Substitutions in a minibinder against a bacterial four helix bundle protein

The target is a bacterial four helix bundle protein.

Target sequence: MELVVAVYQATSKFPQNEQYGLTSQLRRAAVSVPANIAEGAARNGSKEFLHFLGIASGSLSELDTLIDLSRQLGYLENTEELNGKIDDVGGLVMGLASSIRRKL

Starting binder sequence: SESPKEIAKRLAKKVEELAKKLGLKFTVIDNEEHGVIIVRVELEEDLYLYYIFVYVDPNGNESLRALVFLVPEDDDQ

Backbone model:
Amino acid sequence: MELVVAVYQATSKFPQNEQYGLTSQLRRAAVSVPANIAEGAARNGSKEFLHFLGIASGSLSELDTLIDLSRQLGYLENTEELNGKIDDVGGLVMGLASSIRRKL
Amino acid sequence: SESPKEIAKRLAKKVEELAKKLGLKFTVIDNEEHGVIIVRVELEEDLYLYYIFVYVDPNGNESLRALVFLVPEDDDQ
Repeated sequence: MELVVAVYQATSKFPQNEQYGLTSQLRRAAVSVPANIAEGAARNGSKEFLHFLGIASGSLSELDTLIDLSRQLGYLENTEELNGKIDDVGGLVMGLASSIRRKL
Repeated sequence: SESPKEIAKRLAKKVEELAKKLGLKFTVIDNEEHGVIIVRVELEEDLYLYYIFVYVDPNGNESLRALVFLVPEDDDQ
């Protein structure tokens, strides 16, 4: 199960009063990750690619923070699977950024 | 045998051909300089499937990783 689907499934159980709060914030952050990787890859220039990878990385950090908050609030019990998916995608984003920086 | 770059290009082409066969719109983003190919397939309005093929590792050496994302909405962030 990929990261975006996993976030949508995890937040489907959140209370309705989070519809425009944590649920919306988590889903938006998850969607932002592949969208910004693709946007950066489409641009002409290594620095622009790094900029969009930075945005994707920020969205992964937001996911990490909000998932931990969701666990503390009792909306999620076990977040290890979600954390693992965030780490996997984070590794790809950081690895790409590292590769690009070596060429600068 | 095939290099990671050749494999990534071949897999991306297979995704494109499948999308064509199914009558789906798609976009190819080929960033050869940084070893990334992305095929974005529109499954239906506001539902996208992103295939991301990265054929370099963090040190710039040949490798291959593939990630797939199902994205329900295409919002600018």

Every structure and binding outcome here comes from computation, not from experimental measurement.

Trial 1 gives the starting binder, which serves as the reference, arginine in place of both Glu33 and Ile38, isoleucine in place of Val68 and threonine in place of Val71. The set is predicted to impair binding greatly, and no reliable bound structure emerges. In the reference, strand residue Ile38 rests on the target's Ile37 and Ala38, and Val71 on its Val31 and Pro34. Charged or polar groups probably suit these nonpolar surfaces poorly, though no single substitution can be blamed.

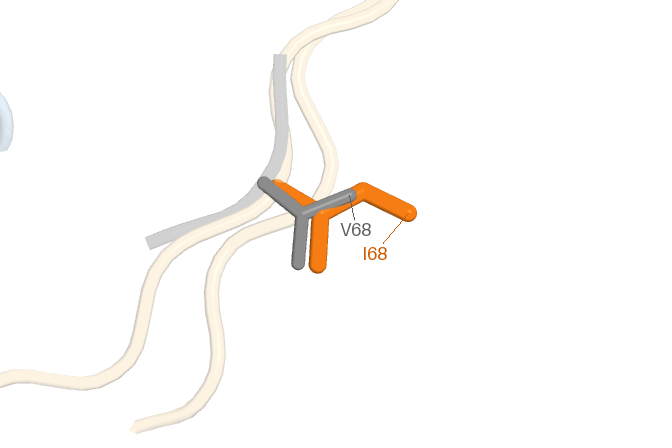
Isoleucine in place of Val68, overlaid on the earlier pose with no target residue near enough to draw; close-ups show old side chains gray, new ones orange and target residues blue. Throughout, dashed lines are the polar contacts of just the one model drawn; the text follows the consensus of the predictions, so the two can differ.

Trial 2 puts glutamine in place of Leu67, on the binder's fourth strand, and predicted binding is essentially unchanged. Leucine touches the target's Val89 and Leu92, while glutamine keeps only Leu92. Its methylene groups may supply enough nonpolar surface to compensate. The reference stays.

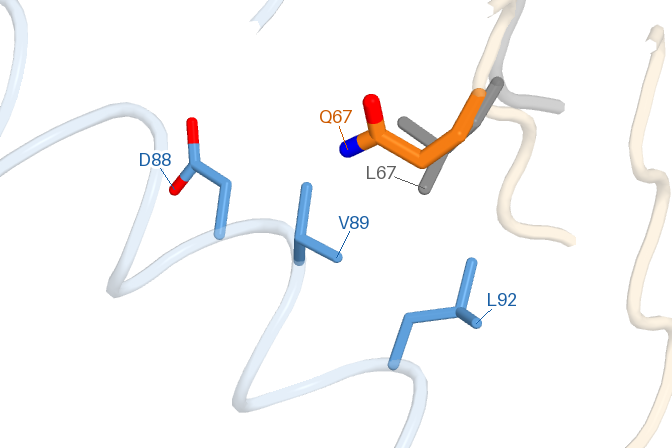
Glutamine in place of Leu67, with target residues Asp88, Val89 and Leu92.

Trial 3 combines arginine in place of Asp57, tyrosine in place of Phe69, phenylalanine in place of Glu73 and leucine in place of Gln77. This is computed to be highly unfavorable, leaving the binder's placement uncertain. Of the replaced residues, only Phe69 makes substantial contact, against the target's Pro34 and Val89. Burying a hydroxyl there could be costly, but the loop substitutions may also matter.

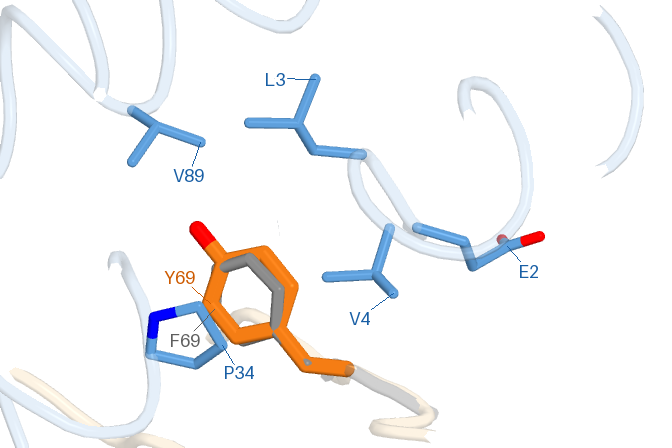
Tyrosine in place of Phe69, with target residues Glu2, Leu3, Val4, Pro34 and Val89.

Trial 4, with leucine in place of both His34 and Ile38, is predicted to impair binding severely and yields no dependable complex. The binder's loop residue His34 hydrogen-bonds to the target's Ser46 while lying against Phe49 and Ile100. A leucine side chain cannot make that bond. At binder position 38, leucine also branches differently from isoleucine and may fit less well.

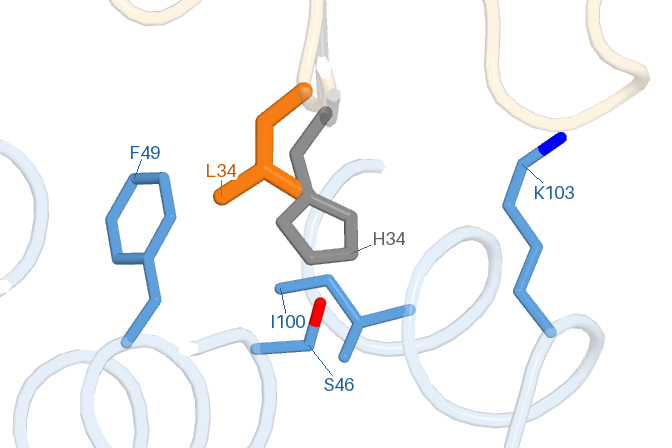
Leucine in place of His34, with target residues Ser46, Phe49, Ile100 and Lys103.

Trial 5 puts glutamate in place of Pro58, in a binder loop. It is predicted to improve binding and becomes the reference. Both residues sit against the target's Gly95 and form backbone hydrogen bonds with Ser98 and Ser99, so the contacts do not explain the gain. Removing the proline ring may let the loop settle more comfortably.

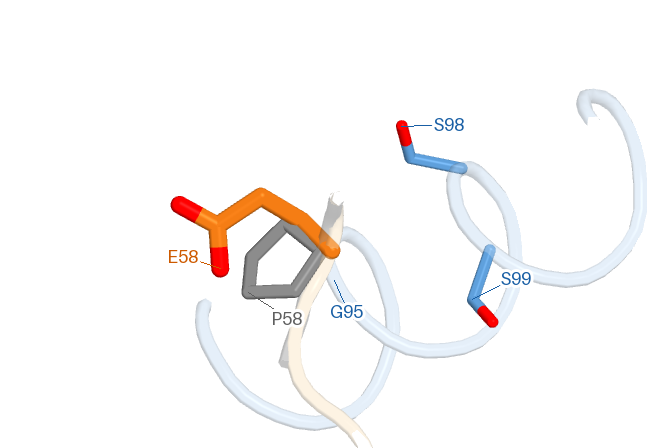
Glutamate in place of Pro58, with target residues Gly95, Ser98 and Ser99.

In trial 6, alanine in place of Phe69 is computed to be unfavorable. Alanine touches the target's Pro34 and Glu2 but no longer reaches Val89. Other binder residues adjust: Leu67 leaves the target's Leu92, Pro72 trades Tyr8 for Val31, and Ile52 gains Pro34. The large ring apparently fills a space that these shifts cannot make up for.

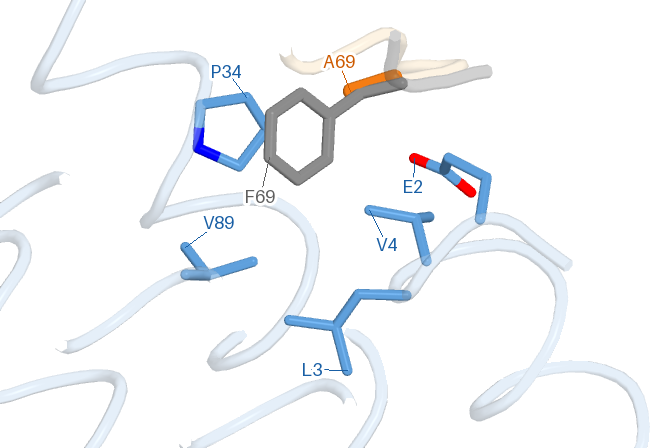
Alanine in place of Phe69, with target residues Glu2, Leu3, Val4, Pro34 and Val89.

Trial 7 pairs asparagine in place of Asp57 with glutamate in place of Leu70, and is predicted to impair binding. Binder position 57 only grazes the target either way. Position 70 keeps its backbone hydrogen bond to the target's Glu2 but loses contact with Val5, making lost nonpolar packing the likelier cause.

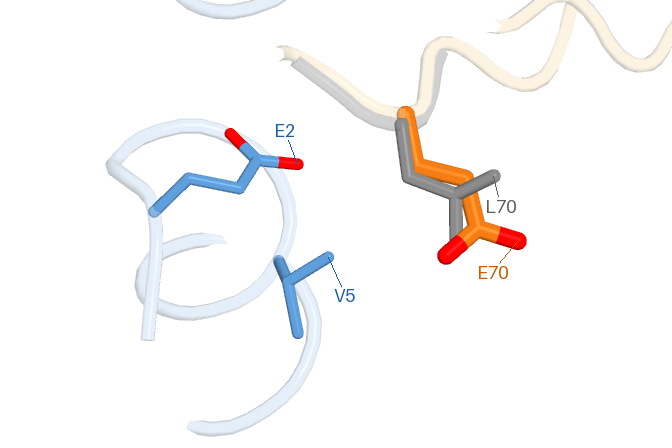
Glutamate in place of Leu70, with target residues Glu2 and Val5.

Trial 8 brings arginine in place of Glu33, asparagine in place of Glu58, serine in place of Asn59 and glutamate in place of Gln77. The computed effect is unfavorable. Binder Arg33 preserves the backbone hydrogen bond to the target's Lys103, which His34 now also touches. However, position 58 loses its bond to the target's Ser99, and position 59 its bond to Arg102. This suggests a less securely seated loop.

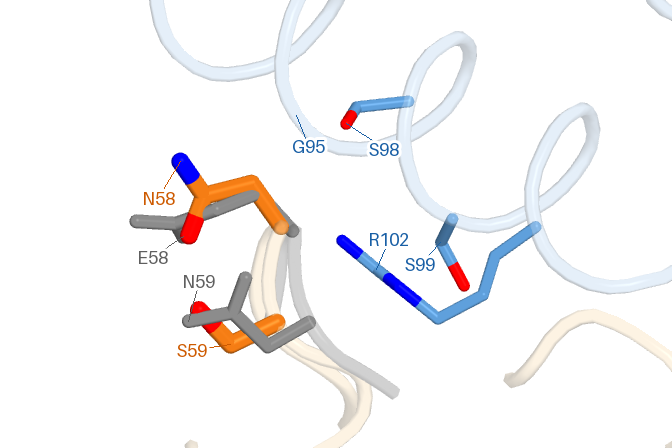
Asparagine in place of Glu58 and serine in place of Asn59, with target residues Gly95, Ser98, Ser99 and Arg102.

With tryptophan in place of Arg65 and aspartate in place of Pro72, trial 9 is predicted to impair binding sharply, and no trustworthy arrangement is found. In the reference, Arg65 lies along the target's Leu92 and Pro72 against its Tyr8. A rigid indole may crowd the first site, and a carboxylate is probably a poor partner for the aromatic ring at the second.

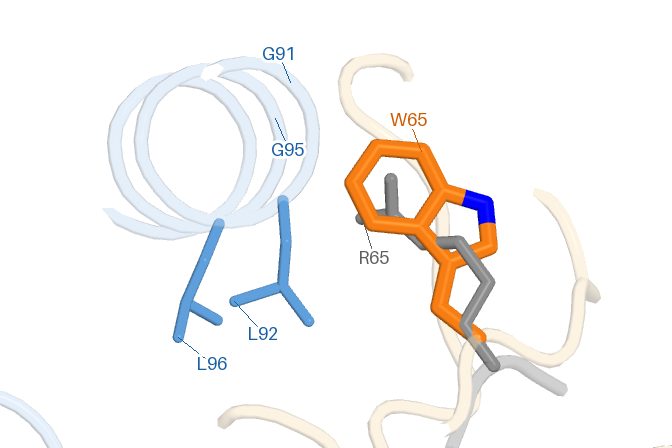
Tryptophan in place of Arg65, with target residues Gly91, Leu92, Gly95 and Leu96.

Trial 10 introduces asparagine in place of His34, serine in place of both Ala66 and Asp76, and glutamine in place of Leu67. The combination is computed to be favorable, and all of it passes into the new reference. Binder Asn34 keeps histidine's contacts and adds a hydrogen bond to the target's Lys103, plausibly because an amide can both donate and accept. Gln67 touches the target's Val89 and Leu92, Ser66 brushes Leu92, and Val54 gains Leu96, while Ser76 makes no lasting contact. Asn34 is an attractive explanation, but its effect is not isolated.

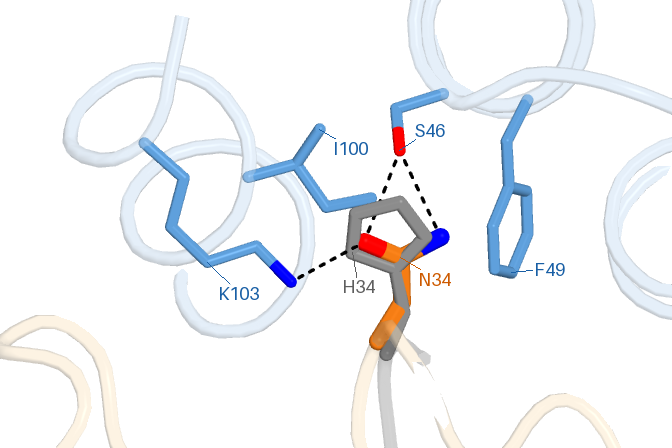
Asparagine in place of His34, with target residues Ser46, Phe49, Ile100 and Lys103.

Trial 11 has histidine in place of Asn34 and proline in place of Ser66, a pair predicted to impair binding. The hydrogen bond from binder position 34 to the target's Lys103 disappears, and Gln67 loses the target's Val89. That fits a role for asparagine, although proline, lacking a backbone NH, could also disturb the fourth strand.

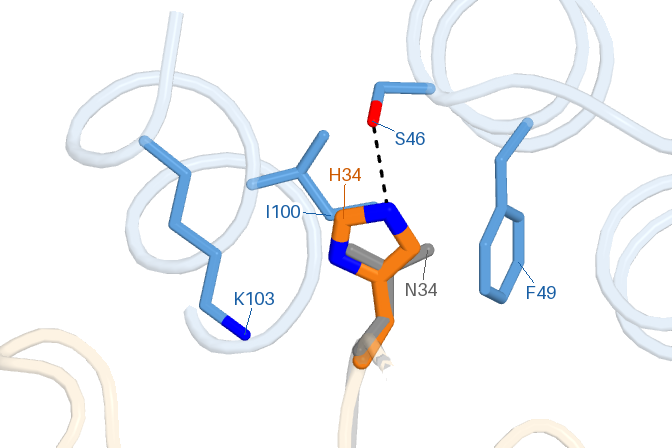
Histidine in place of Asn34, with target residues Ser46, Phe49, Ile100 and Lys103.

Phenylalanine in place of Tyr50, on the third strand, is trial 12, and it is computed to be unfavorable. Tyrosine covers the target's Pro34 and Ala38, whereas phenylalanine retains only Ala38. Farther off, binder Glu58 loses its backbone bond to the target's Ser98. The hydroxyl has no evident hydrogen bond to the target, so it may help through extra reach or by positioning the ring.

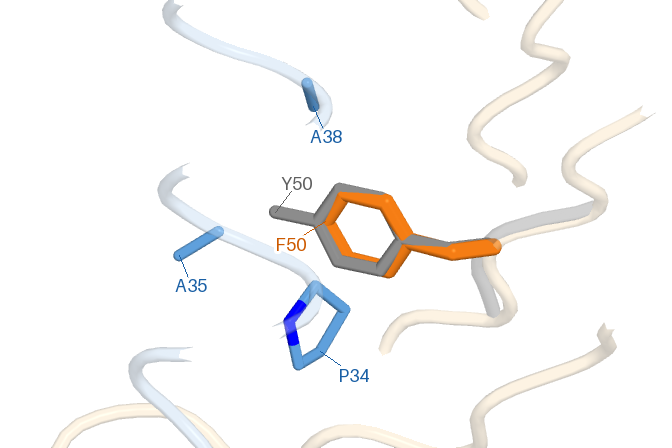
Phenylalanine in place of Tyr50, with target residues Pro34, Ala35 and Ala38.

Trial 13 uses glutamate in place of Lys20, histidine in place of Asn34, leucine in place of Arg65 and alanine in place of Gln67. Together they are predicted to impair binding. Binder position 20 lies outside the interface, but His34 again lacks the bond to the target's Lys103. Leu65 still touches the target's Leu92 yet cannot make arginine's hydrogen bond to the Gly91 backbone. Ala67 hardly reaches Leu92 and misses Val89, and Asn31 loses the target's Phe49. Any of these losses could contribute.

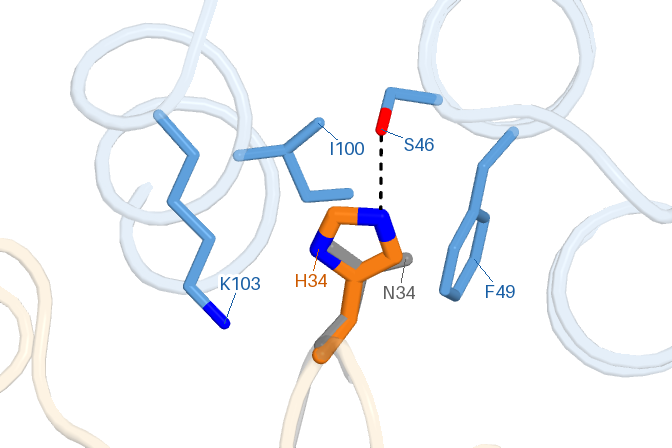
Histidine in place of Asn34, with target residues Ser46, Phe49, Ile100 and Lys103.

For trial 14, aspartate in place of Glu33 and alanine in place of Leu70 are computed to be unfavorable. Their backbone bonds to the target's Lys103 and Glu2 survive, and binder Asn31 gains packing against the target's Ala41. Like glutamate earlier, however, Ala70 loses the target's Val5. The recurrence suggests that a sizeable nonpolar side chain is useful here.

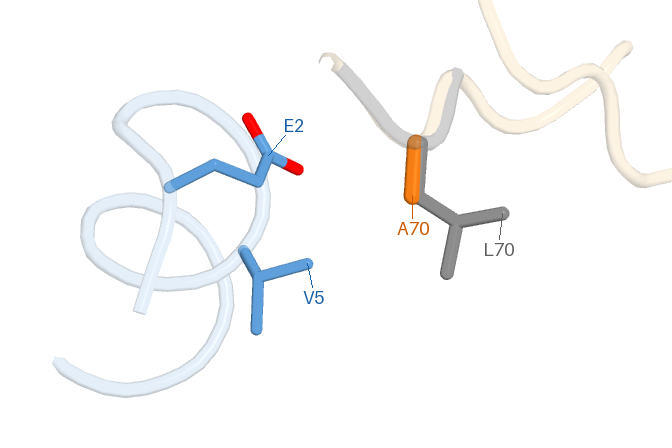
Alanine in place of Leu70, with target residues Glu2 and Val5.

Trial 15 puts valine in place of Glu16 and glutamate in place of Leu18, both in the binder's helix. The pair is predicted to improve binding and becomes the reference. Neither position steadily touches the target before or after, so contacts offer no explanation. An indirect effect through the binder's fold is possible.

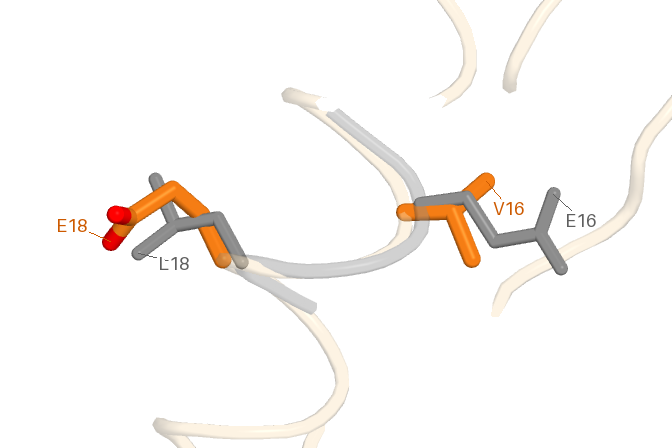
Valine in place of Glu16 and glutamate in place of Leu18, with no target residue near enough to draw.

Trial 16 combines leucine in place of Val54, lysine in place of Arg65, asparagine in place of Asp75 and threonine in place of Ser76. These are computed to be strongly unfavorable. Binder Leu54 only skims the target's Leu92 and Leu96, and Lys65 loses Gly91 and Leu92. Asn75 gives up aspartate's hydrogen bond to the target's Tyr8 and its contact with Arg28, where negative charge probably helps. Binder Asn34 also loses its bond to Ser46, and Glu58 its bonds to Ser98 and Ser99. Individually conservative substitutions seem together to loosen the whole interface.

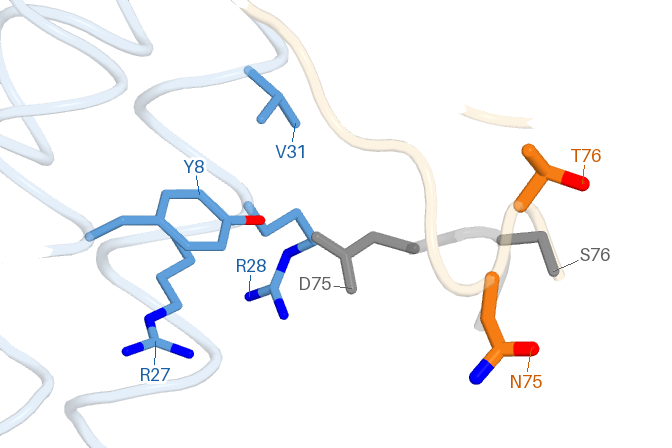
Asparagine in place of Asp75 and threonine in place of Ser76, with target residues Tyr8, Arg27, Arg28 and Val31.

The best design is that of trial 15, carrying Val16, Glu18, Asn34, Glu58, Ser66, Gln67 and Ser76. Its modelled interface is confident, and it is predicted to bind far better than the starting binder.

Final binder sequence: SESPKEIAKRLAKKVVEEAKKLGLKFTVIDNEENGVIIVRVELEEDLYLYYIFVYVDENGNESLRSQVFLVPEDDSQ

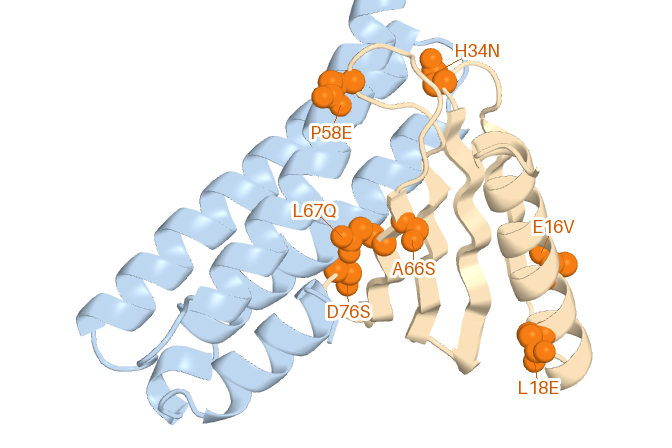
The whole final complex, with the target pale blue, the binder pale orange and side chains that differ from the start as orange spheres.

Against this target, the predictions favor a largely nonpolar sheet laid across the helices. Binder Ile29, Ile38 and Ile52 cover the target's patch around Ile37 and Ala38, while Val36 and Val54 meet Leu96 and its neighbors. Leu70, Val71 and Pro72 reach the target's Val5, Val31 and Tyr8, respectively. Single substitutions give the clearest guidance: keep a large ring at binder position 69, and prefer tyrosine to phenylalanine at 50 and glutamate to proline at 58. Position 67 accepts leucine or glutamine.

Around that core, the predictions favor polar anchors, though the evidence comes from grouped substitutions. Binder Asn34 bridges the target's Ser46 and Lys103, Arg65 reaches the Gly91 backbone, and Asp75 sits by Tyr8 and Arg28. They weigh against shrinking the nonpolar side chains, placing charges on the nonpolar patches, and disturbing the loop that hydrogen-bonds to the target's Ser98 and Ser99.